# Designing an antibody Fv against a sigma 54 DNA-binding domain protein

The site on the RNA polymerase sigma factor 54 DNA-binding domain-containing protein of *Lactobacillus johnsonii* posed a mixed chemical problem. Lysines and glutamates lay among aliphatic side chains and exposed loop backbone, so a binder had to cover nonpolar surface while accommodating charges of both signs.

Target sequence: MFPRKSISNLTQNQLERMLKDFIKLEDPQKPLSDEKLVNKFKEKEISISRRIISKYRKKLGIKNSYQRNQK

Starting Fv: VH: QVQLQESGPGLVKPSETLSLTCTVSGGSISSRNSYWGWIRQPPGKGLEWIGSIFDGGYTNYNPSLKSRVTISVDTSKNQFSLKMNSMTAADTAVYYCARNEGYVIDGIIIIVITGFEYWGQGTLVTVSS VL: QSALTQPPSVSGAPGQRVAISCTGSSAYFGELSPIHWYQQLPRTAPKLLIYGNNKRPSGVPDRFSGSQSGTSASLVITGLQPEDEADYFCQSYDINTSVRVFGTGTKVTVL

The predicted pose of the binder on its target:
């Protein structure tokens, strides 16, 4: 019996690490919106919805792009 | 059943542009979870990934070839194409088109977890001096 | 130069077991960089044999198996048959550069 429709903890941990890395490397004066993060994942050949990115971001305690903006 | 067929000239002069087309049947080029690649193999040698197109026009290219390669899609003809400029004798190879179906789980599509499961038969391109 | 190294050739008698290694930098091994294996019979296109390190597509016999640990992957053929004489390539993906790389290739000879 193989698991269907659920992502493994190891794969989710890798996606969360990628999310952290994208944000770590962002321009702090132009933080990446969740929609721009969708495009960053897509460049890595991973299609992930904005809703799932927001869910992962909130789980990791990372504020949205407006709240991260440094002027 | 998805089938792929390469077409284009078998002979290209040095410095000219190679133009190849891959015709897809038994499936749609516009499938969101599909990844369309070009791979080449010089005679008696290994496989080299050239580049791919996916998800409505995103492209990734082999960095060693990127400056002279363009991959594009024509949805009306259910085809994707390769253009490679400045051909030399080192570019003589069998050129394959191939499809990689992305792995879908929890609404996420992860292309890299699967491989190229459908290949064209390949077309030999000779660059003669 | 390929980032994934395979032995140039391996051989075995019918019924024997052969193993093909695929090694390289850590960039090509990980949850989002699994190893895929292709079989290429003479004068034919490659055929996907193993994907995701160890999974067999429909129609691939269970005498073919794959594994991965550290910076090494292995394709094992048990019960070697004359029709297994082919070239075998591993393939991975560097998530950092979005580059796909095929291994250097291994010719399997059935004695």
């Amino acid at each position: 019996m193989f698991p269907r429709k659920s992502i493994s903890n190891l794969t989710q941990n890798q996606l969360e690490r990628m999310l952290k890395d994208f944000i770590k490397l962002e321009d702090p004066q132009k933080p990446l919106s969740d929609e721009k993060l969708v495009n960053k994942f897509k460049e890595k050949e991973i299609s992930i919805s904005r809703r799932i990115i927001s869910k992962y971001r909130k789980k990791l305690g990372i504020k949205n792009s407006y709240q991260r903006n440094q002027k | 059943q998805v089938q792929l067929q390469e077409s284009g000239p078998g002979l290209v002069k040095p410095s000219e542009t190679l133009s190849l087309t891959c015709t897809v049947s038994g499936g749609s080029i516009s499938s969101r979870n599909s990844y369309w690649g070009w791979i080449r193999q010089p005679p008696g040698k290994g496989l080299e990934w050239i580049g791919s197109i996916f998800d409505g026009g995103y492209t990734n290219y082999n960095p060693s070839l990127k400056s002279r390669v363009t991959i594009s899609v024509d949805t009306s003809k259910n085809q994707f194409s390769l253009k490679m400029n400045s051909m030399t004798a080192a570019d003589t190879a069998v050129y394959y088109c191939a499809r990689n179906e992305g792995y879908v789980i929890d609404g996420i599509i992860i292309i890299v977890i699967t491989g190229f499961e459908y290949w064209g038969q390949g077309t030999l391109v000779t660059v003669s001096s | 130069q390929s980032a994934l190294t395979q032995p140039p050739s391996v051989s075995g008698a019918p019924g024997q077991r052969v193993a093909i290694s695929c090694t390289g930098s850590s960039a090509y091994f990980g949850e989002l960089s699994p190893i895929h294996w292709y079989q290429q019979l003479p004068r034919t296109a490659p055929k996907l044999l193993i994907y995701g390190n160890n999974k067999r597509p429909s129609g691939v016999p269970d005498r073919f198996s794959g594994s991965q640990s550290g910076t090494s992957a292995s394709l094992v053929i048990t019960g070697l048959q004359p029709e297994d004489e082919a070239d075998y390539f591993c393939q991975s993906y560097d998530i950092n550069t979005s580059v796909r790389v095929f291994g250097t290739g291994t010719k399997v000879t059935v004695l």

No Fv described here was made or assayed; all structures and binding effects were computed. Residues were numbered sequentially along each chain. At each step, a script applied substitutions to the best design so far, termed the parent.

## Step 1: heavy-chain Ile105Gln

Against the parent, the Ile105Gln variant tied on predicted affinity. In CDR-H3, glutamine kept isoleucine's packing against target Lys5, Ser6 and Ile7 and added a hydrogen bond to the Ser6 backbone. Heavy-chain Arg32 lost its bond to target Ser47, possibly offsetting that gain. The parent was retained.

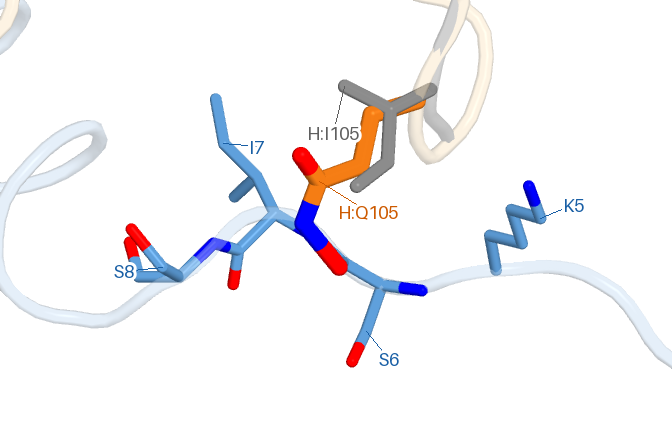
Heavy-chain Ile105Gln, with the old side chain in gray, the new in orange and target Lys5 to Ser8 in blue. These views use one predicted model apiece and draw its polar contacts as dashes; the text counts only contacts that most of the models share.

## Step 2: light-chain Glu31Leu and Ser98Gly

Glu31Leu in CDR-L1 and Ser98Gly in CDR-L3 together weakened predicted binding and were discarded. Glutamate had contacted target Leu10, Thr11 and Gln14 and hydrogen-bonded to Thr11; leucine reached only Leu10. Glycine gave up serine's bond to the target Glu43 backbone. Either loss could have been responsible.

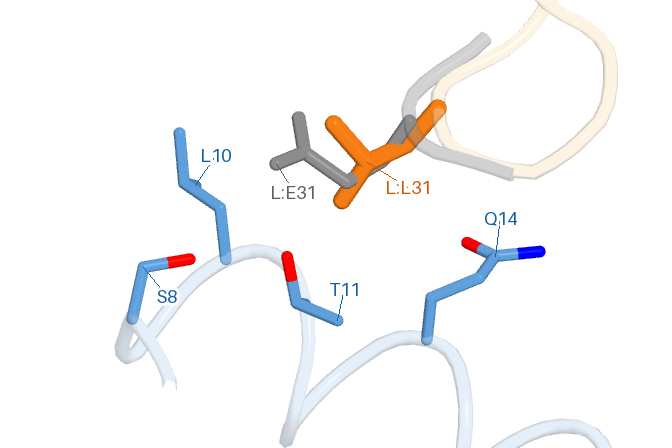
Light-chain Glu31Leu beside target Leu10, Thr11 and Gln14.

## Step 3: heavy-chain Asp55Glu

With Asp55Glu in CDR-H2, modelled binding went down, and the parent stood. Aspartate had rested against target Lys42 in a salt bridge, whereas glutamate only grazed it. The charge was unchanged, so the extra methylene probably misplaced the carboxylate.

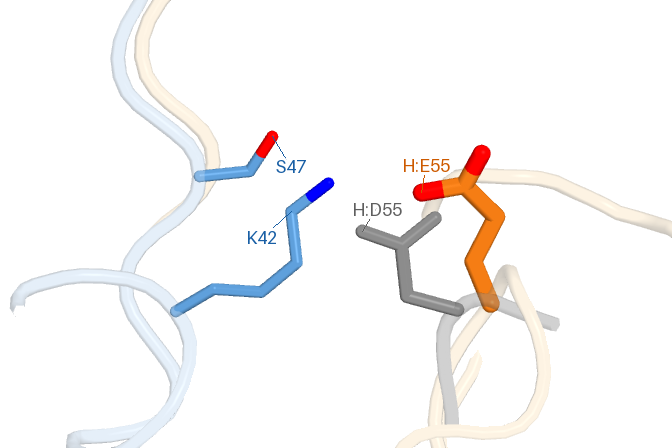
Heavy-chain Asp55Glu with target Lys42 and Ser47.

## Step 4: light-chain Ile95Gln

The Ile95Gln variant lost to the parent on predicted affinity and was dropped. This CDR-L3 position kept its backbone bond to target Lys44 but no longer packed against Met18, a likely better match for a nonpolar partner. Light-chain Asn96 and Ser98 also lost their hydrogen bonds to the target.

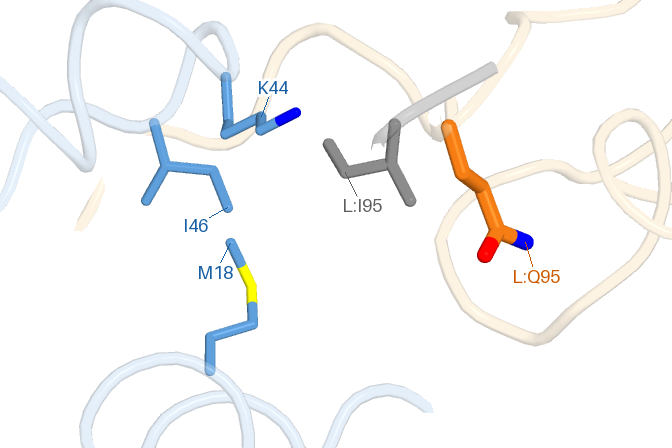
Light-chain Ile95Gln near target Met18, Lys44 and Ile46.

## Step 5: heavy-chain Val112Pro

The CDR-H3 substitution Val112Pro strengthened predicted binding and was carried forward. Valine had scarcely reached target Glu45; proline packed against it. The Fv shifted, bringing heavy-chain Glu101 onto target Phe2 and heavy-chain Tyr103 onto target Lys5, while giving up contacts with target Ser47 and Ile48. Closer packing or a stiffer loop may have explained the gain.

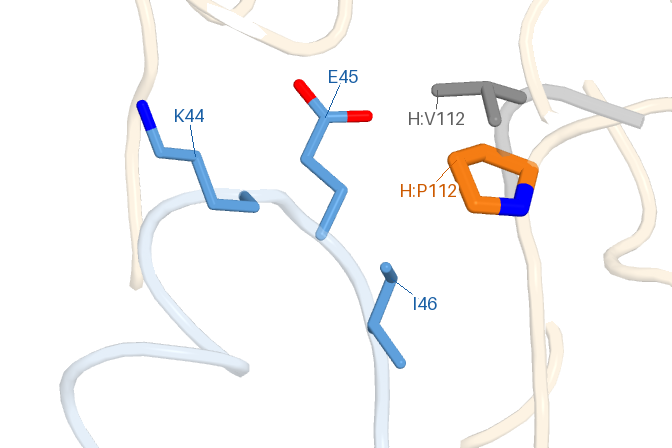
Heavy-chain Val112Pro beside target Lys44, Glu45 and Ile46.

## Step 6: heavy-chain Ile105Gln

With Ile105Gln on the proline-containing parent, computed binding went up, and the substitution was kept. Isoleucine had contacted target Ser6 and Ile7, while glutamine found no lasting partner. The benefit was probably indirect: the Fv shifted again, and heavy-chain Ile108 gained packing against target Leu15 and Ile48. The contrast with step 1 suggested that the effect depended on the surrounding loop.

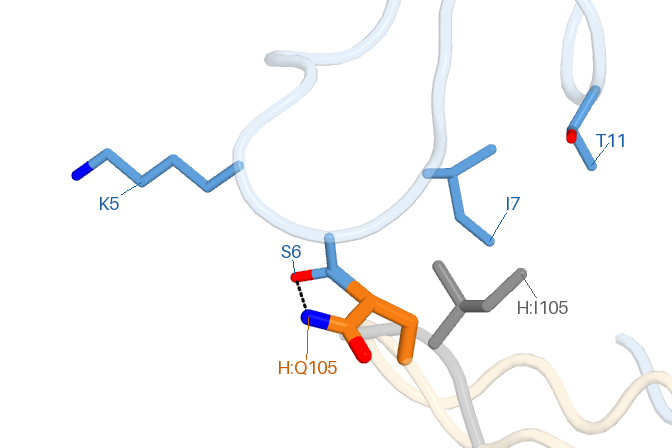
Heavy-chain Ile105Gln with target Lys5, Ser6, Ile7 and Thr11.

## Step 7: light-chain Glu31His

The Glu31His variant matched the parent on predicted affinity and was not adopted. Histidine preserved glutamate's packing and its hydrogen bond to target Thr11, adding contact with Ile7 and a bond to the Thr11 backbone. Hydrogen bonding appeared to matter more here than negative charge.

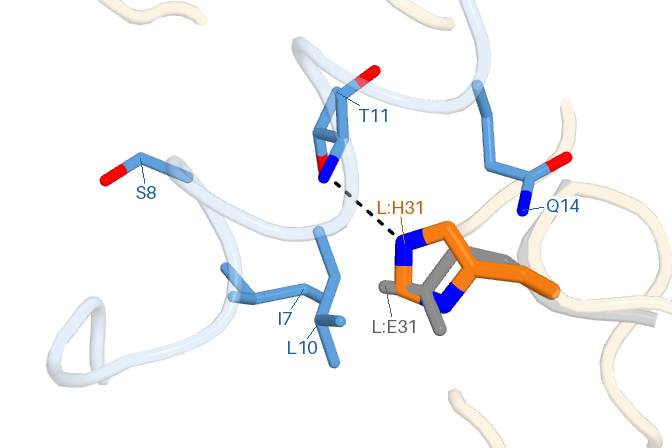
Light-chain Glu31His near target Ile7, Leu10, Thr11 and Gln14.

## Step 8: heavy-chain Asp55Trp

Asp55Trp in CDR-H2 left predicted binding about the same, so the parent remained. Tryptophan gave up the salt bridge but spread across target Lys42, Glu45, Ile46 and Ser47, while neighbouring heavy-chain residues lost contacts. Broad packing may have supplied the compensation that glutamate lacked in step 3.

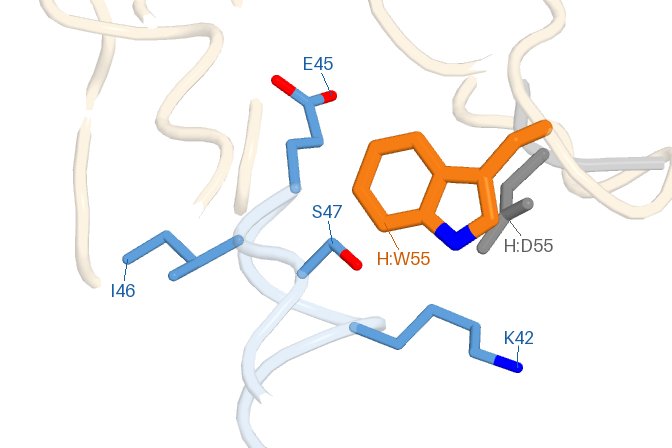
Heavy-chain Asp55Trp with target Lys42 and Glu45 to Ser47.

## Step 9: heavy-chain Asp106Pro and Ile109Lys

With Asp106Pro and Ile109Lys in CDR-H3, modelled binding fell sharply, and both were rejected. Position 106 only brushed target Ile52 before and after. Lysine kept the backbone bond to target Ser47 but lost isoleucine's packing there, and heavy-chain Ile108 left target Leu15. Loop distortion or added charge near a basic target may have contributed, but the substitutions were not separated.

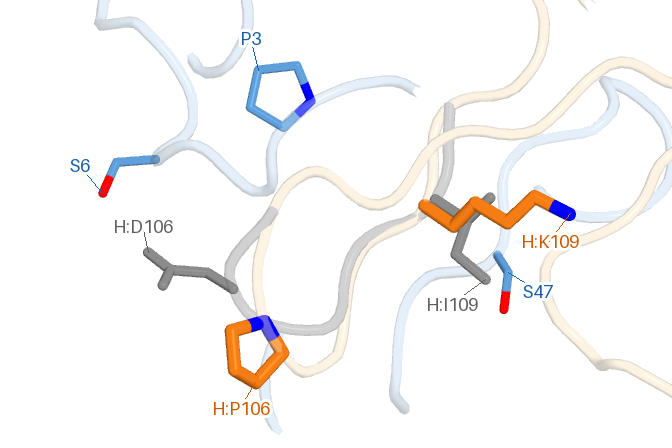
Heavy-chain Asp106Pro and Ile109Lys with target Pro3, Ser6 and Ser47.

## Step 10: light-chain Asn96Trp

The Asn96Trp variant tied with the parent on computed affinity and was set aside. Both residues bonded to target Lys44 through the CDR-L3 backbone, which probably explained why a much larger side chain made little difference.

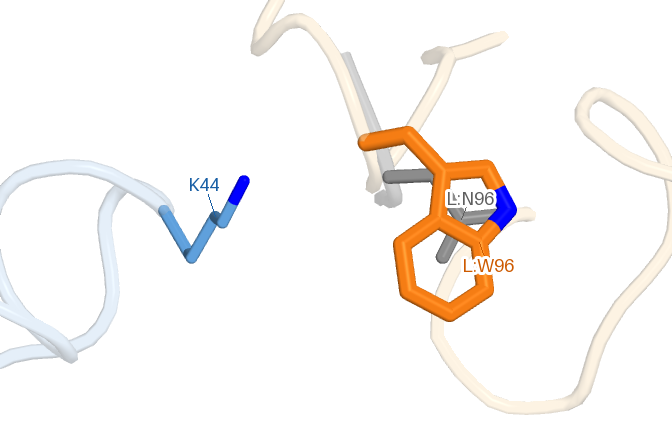
Light-chain Asn96Trp beside target Lys44.

## Step 11: heavy-chain Tyr35Arg and Ile108Phe

Tyr35Arg in CDR-H1 and Ile108Phe in CDR-H3 together greatly weakened predicted binding and were discarded. Arginine replaced tyrosine's packing and side-chain hydrogen bond at target Glu45 with a salt bridge and a bond to its backbone. Isoleucine had contacted target Leu15, Ile48 and Ile52; phenylalanine retained only Ile52. The Fv moved, and backbone pairing with target Ser47 slipped from heavy-chain Ile109 to Ile110, suggesting that one or both new residues fitted poorly.

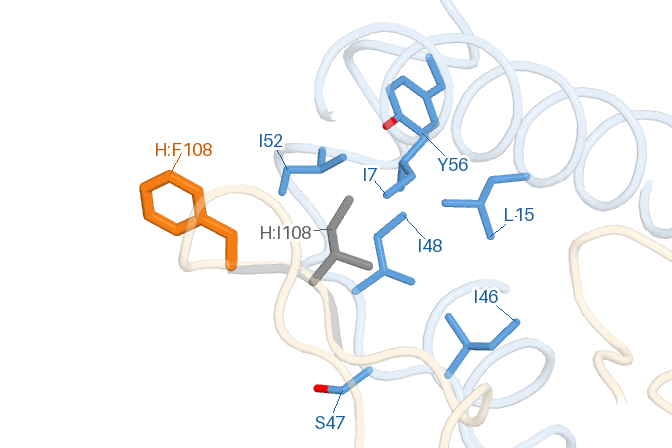
Heavy-chain Ile108Phe near target Leu15, Ile48 and Ile52.

## Step 12: heavy-chain Tyr35Asn and Tyr103Glu

With Tyr35Asn and Tyr103Glu, predicted binding rose, and the variant became the parent. Asparagine kept a hydrogen bond to target Glu45 without the ring's packing. In CDR-H3, tyrosine had hardly touched target Ile7, whereas glutamate packed against Lys5 and formed a salt bridge. Heavy-chain Val104 and Asp106 also gained backbone bonds to target Lys5. This anchoring was a plausible cause, although neither substitution was tried alone.

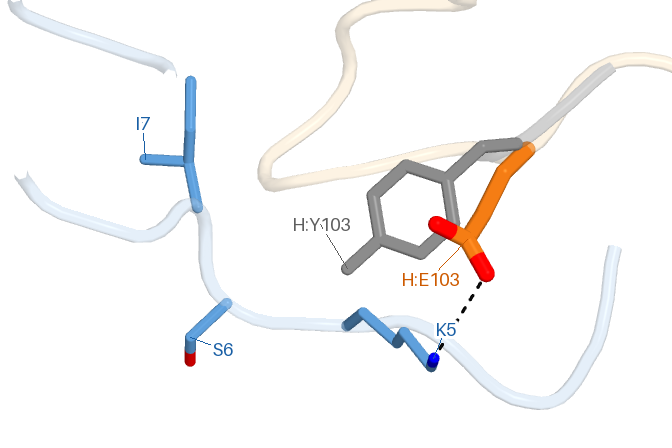
Heavy-chain Tyr103Glu with target Lys5, Ser6 and Ile7.

## Step 13: heavy-chain Asn33His and Phe54His

The variant carrying Asn33His and Phe54His was level with the parent on predicted affinity and was not kept. Position 33 in CDR-H1, previously unengaged, reached target Phe2. Position 54 in CDR-H2 stayed against target Glu45 and added a bond to the Lys42 backbone. Heavy-chain Asn60 lost its bond to target Glu45, perhaps cancelling these gains.

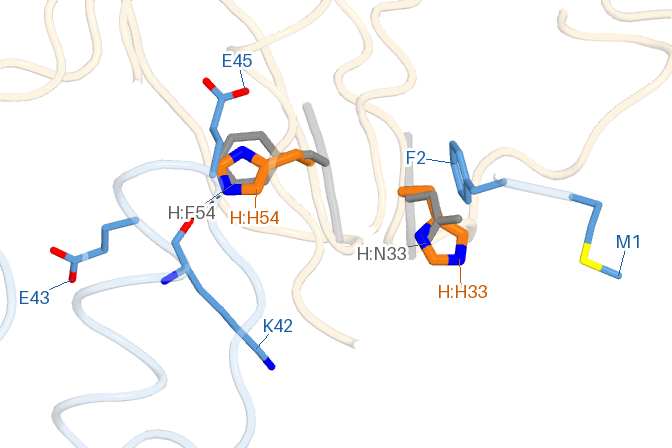
Heavy-chain Asn33His and Phe54His with target Phe2, Lys42 and Glu45.

## Step 14: heavy-chain Pro112Lys

Pro112Lys in CDR-H3 severely weakened modelled binding, so proline stayed. Lysine exchanged packing against target Glu45 for contact with Ile46 and a bond to the Lys44 backbone. These contacts did not explain so large a drop; lost rigidity or positive charge near target Lys44 might have.

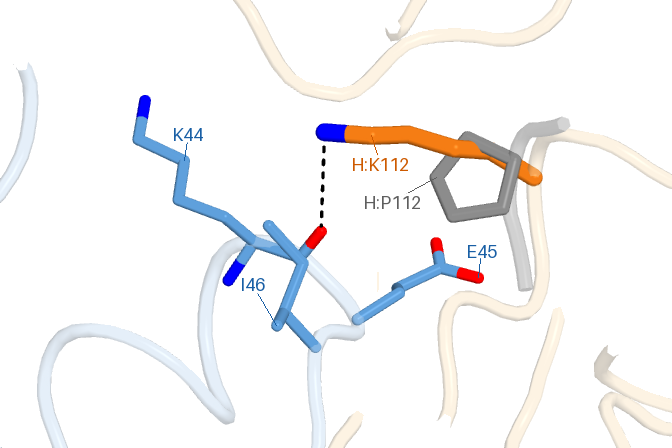
Heavy-chain Pro112Lys beside target Lys44, Glu45 and Ile46.

## Step 15: heavy-chain Phe54Tyr

With Phe54Tyr, computed binding was essentially flat, and the parent was retained. The ring stayed against target Glu45, while tyrosine added packing against Lys42 and bonds to the Lys42 and Glu43 backbones. These may only have repaid the cost of stripping water from the hydroxyl.

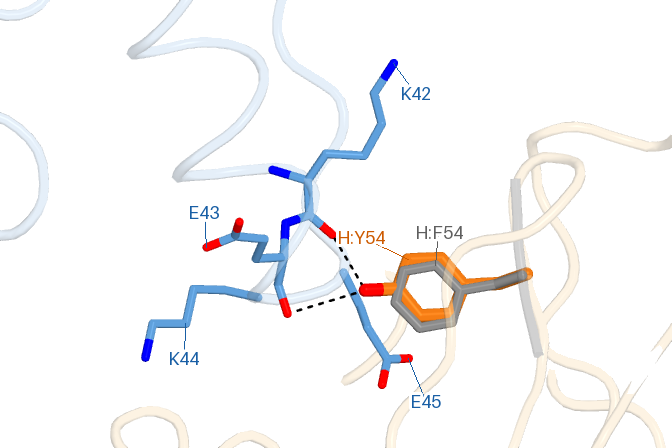
Heavy-chain Phe54Tyr with target Lys42 to Glu45.

## Step 16: heavy-chain Asn35Gly and light-chain Tyr93Asp

Against the parent, the variant combining Asn35Gly and Tyr93Asp lost on predicted affinity and was dropped. Glycine removed a hydrogen bond to target Glu45. In CDR-L3, aspartate forfeited tyrosine's bond to the target Lys44 backbone and placed a negative charge near Glu45. Lost bonding and repulsion could both have contributed.

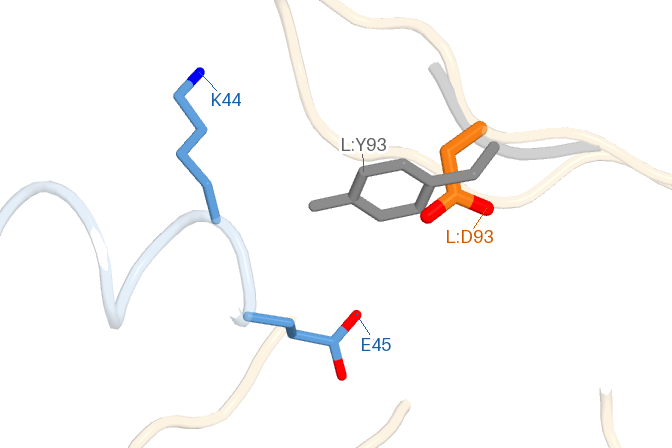
Light-chain Tyr93Asp near target Lys44 and Glu45.

## Step 17: heavy-chain Ile108Leu

Ile108Leu in CDR-H3 weakened predicted binding and was rejected. Like phenylalanine in step 11, leucine kept contact with target Ile52 but lost Leu15 and Ile48. Since leucine and isoleucine are isomers, side-chain branching was the likely distinction.

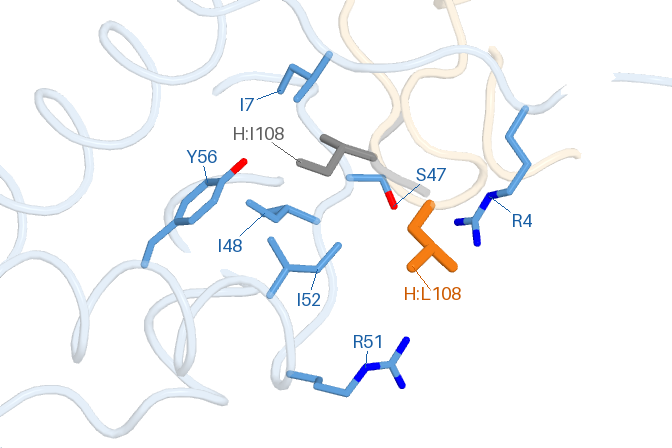
Heavy-chain Ile108Leu with target Ile7, Ile48, Ile52 and Tyr56.

## The resulting design

The best design came from step 12 and carried heavy-chain Tyr35Asn, Tyr103Glu, Ile105Gln and Val112Pro, with the light chain unchanged. It was predicted to bind far better than the starting Fv, and its interface was modelled with confidence.

Final Fv: VH: QVQLQESGPGLVKPSETLSLTCTVSGGSISSRNSNWGWIRQPPGKGLEWIGSIFDGGYTNYNPSLKSRVTISVDTSKNQFSLKMNSMTAADTAVYYCARNEGEVQDGIIIIPITGFEYWGQGTLVTVSS VL: QSALTQPPSVSGAPGQRVAISCTGSSAYFGELSPIHWYQQLPRTAPKLLIYGNNKRPSGVPDRFSGSQSGTSASLVITGLQPEDEADYFCQSYDINTSVRVFGTGTKVTVL

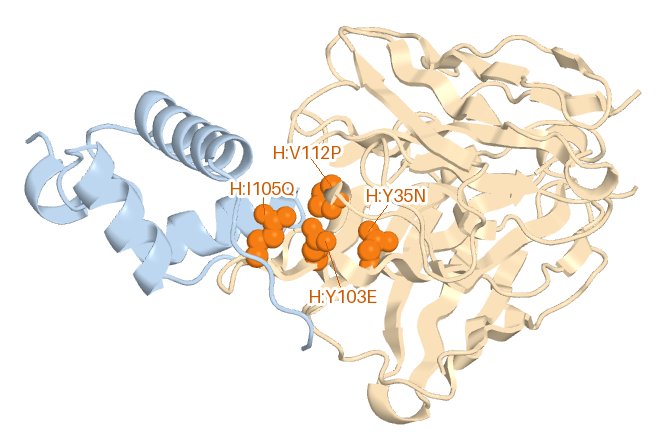
The final complex, with the target in pale blue, the Fv in pale orange and the substituted side chains as orange spheres.

## What the predictions favored

The predictions favored a binder that gripped the target from Lys42 to Ile48. Heavy-chain Ile109 and Ile111 paired with the backbone there, alongside proline at heavy-chain 112. Target Glu45 was met by hydrogen-bond donors, heavy-chain Asn35 and Asn60, and by the positive light-chain Arg100.

Nonpolar surface was best served by isoleucine, at heavy-chain 108 against target Leu15, Ile48 and Ile52, and at light-chain 95 against target Met18. Target Lys42 suited the short acid of heavy-chain Asp55, though tryptophan did about as well. Target Lys5 was paired with heavy-chain Glu103, which was favored jointly with heavy-chain Asn35. Light-chain 31 accepted either glutamate or histidine as a partner for target Thr11, and heavy-chain Gln105 helped only once the proline was present.

The predictions argued against lysine at heavy-chain 112, glutamine at light-chain 95, and even the conservative heavy-chain Asp55Glu and Ile108Leu. Paired substitutions cautioned, less specifically, against placing an acid beside target Glu45 or disturbing heavy-chain 106 to 109. Additional contacts alone often left predicted binding about where it had been.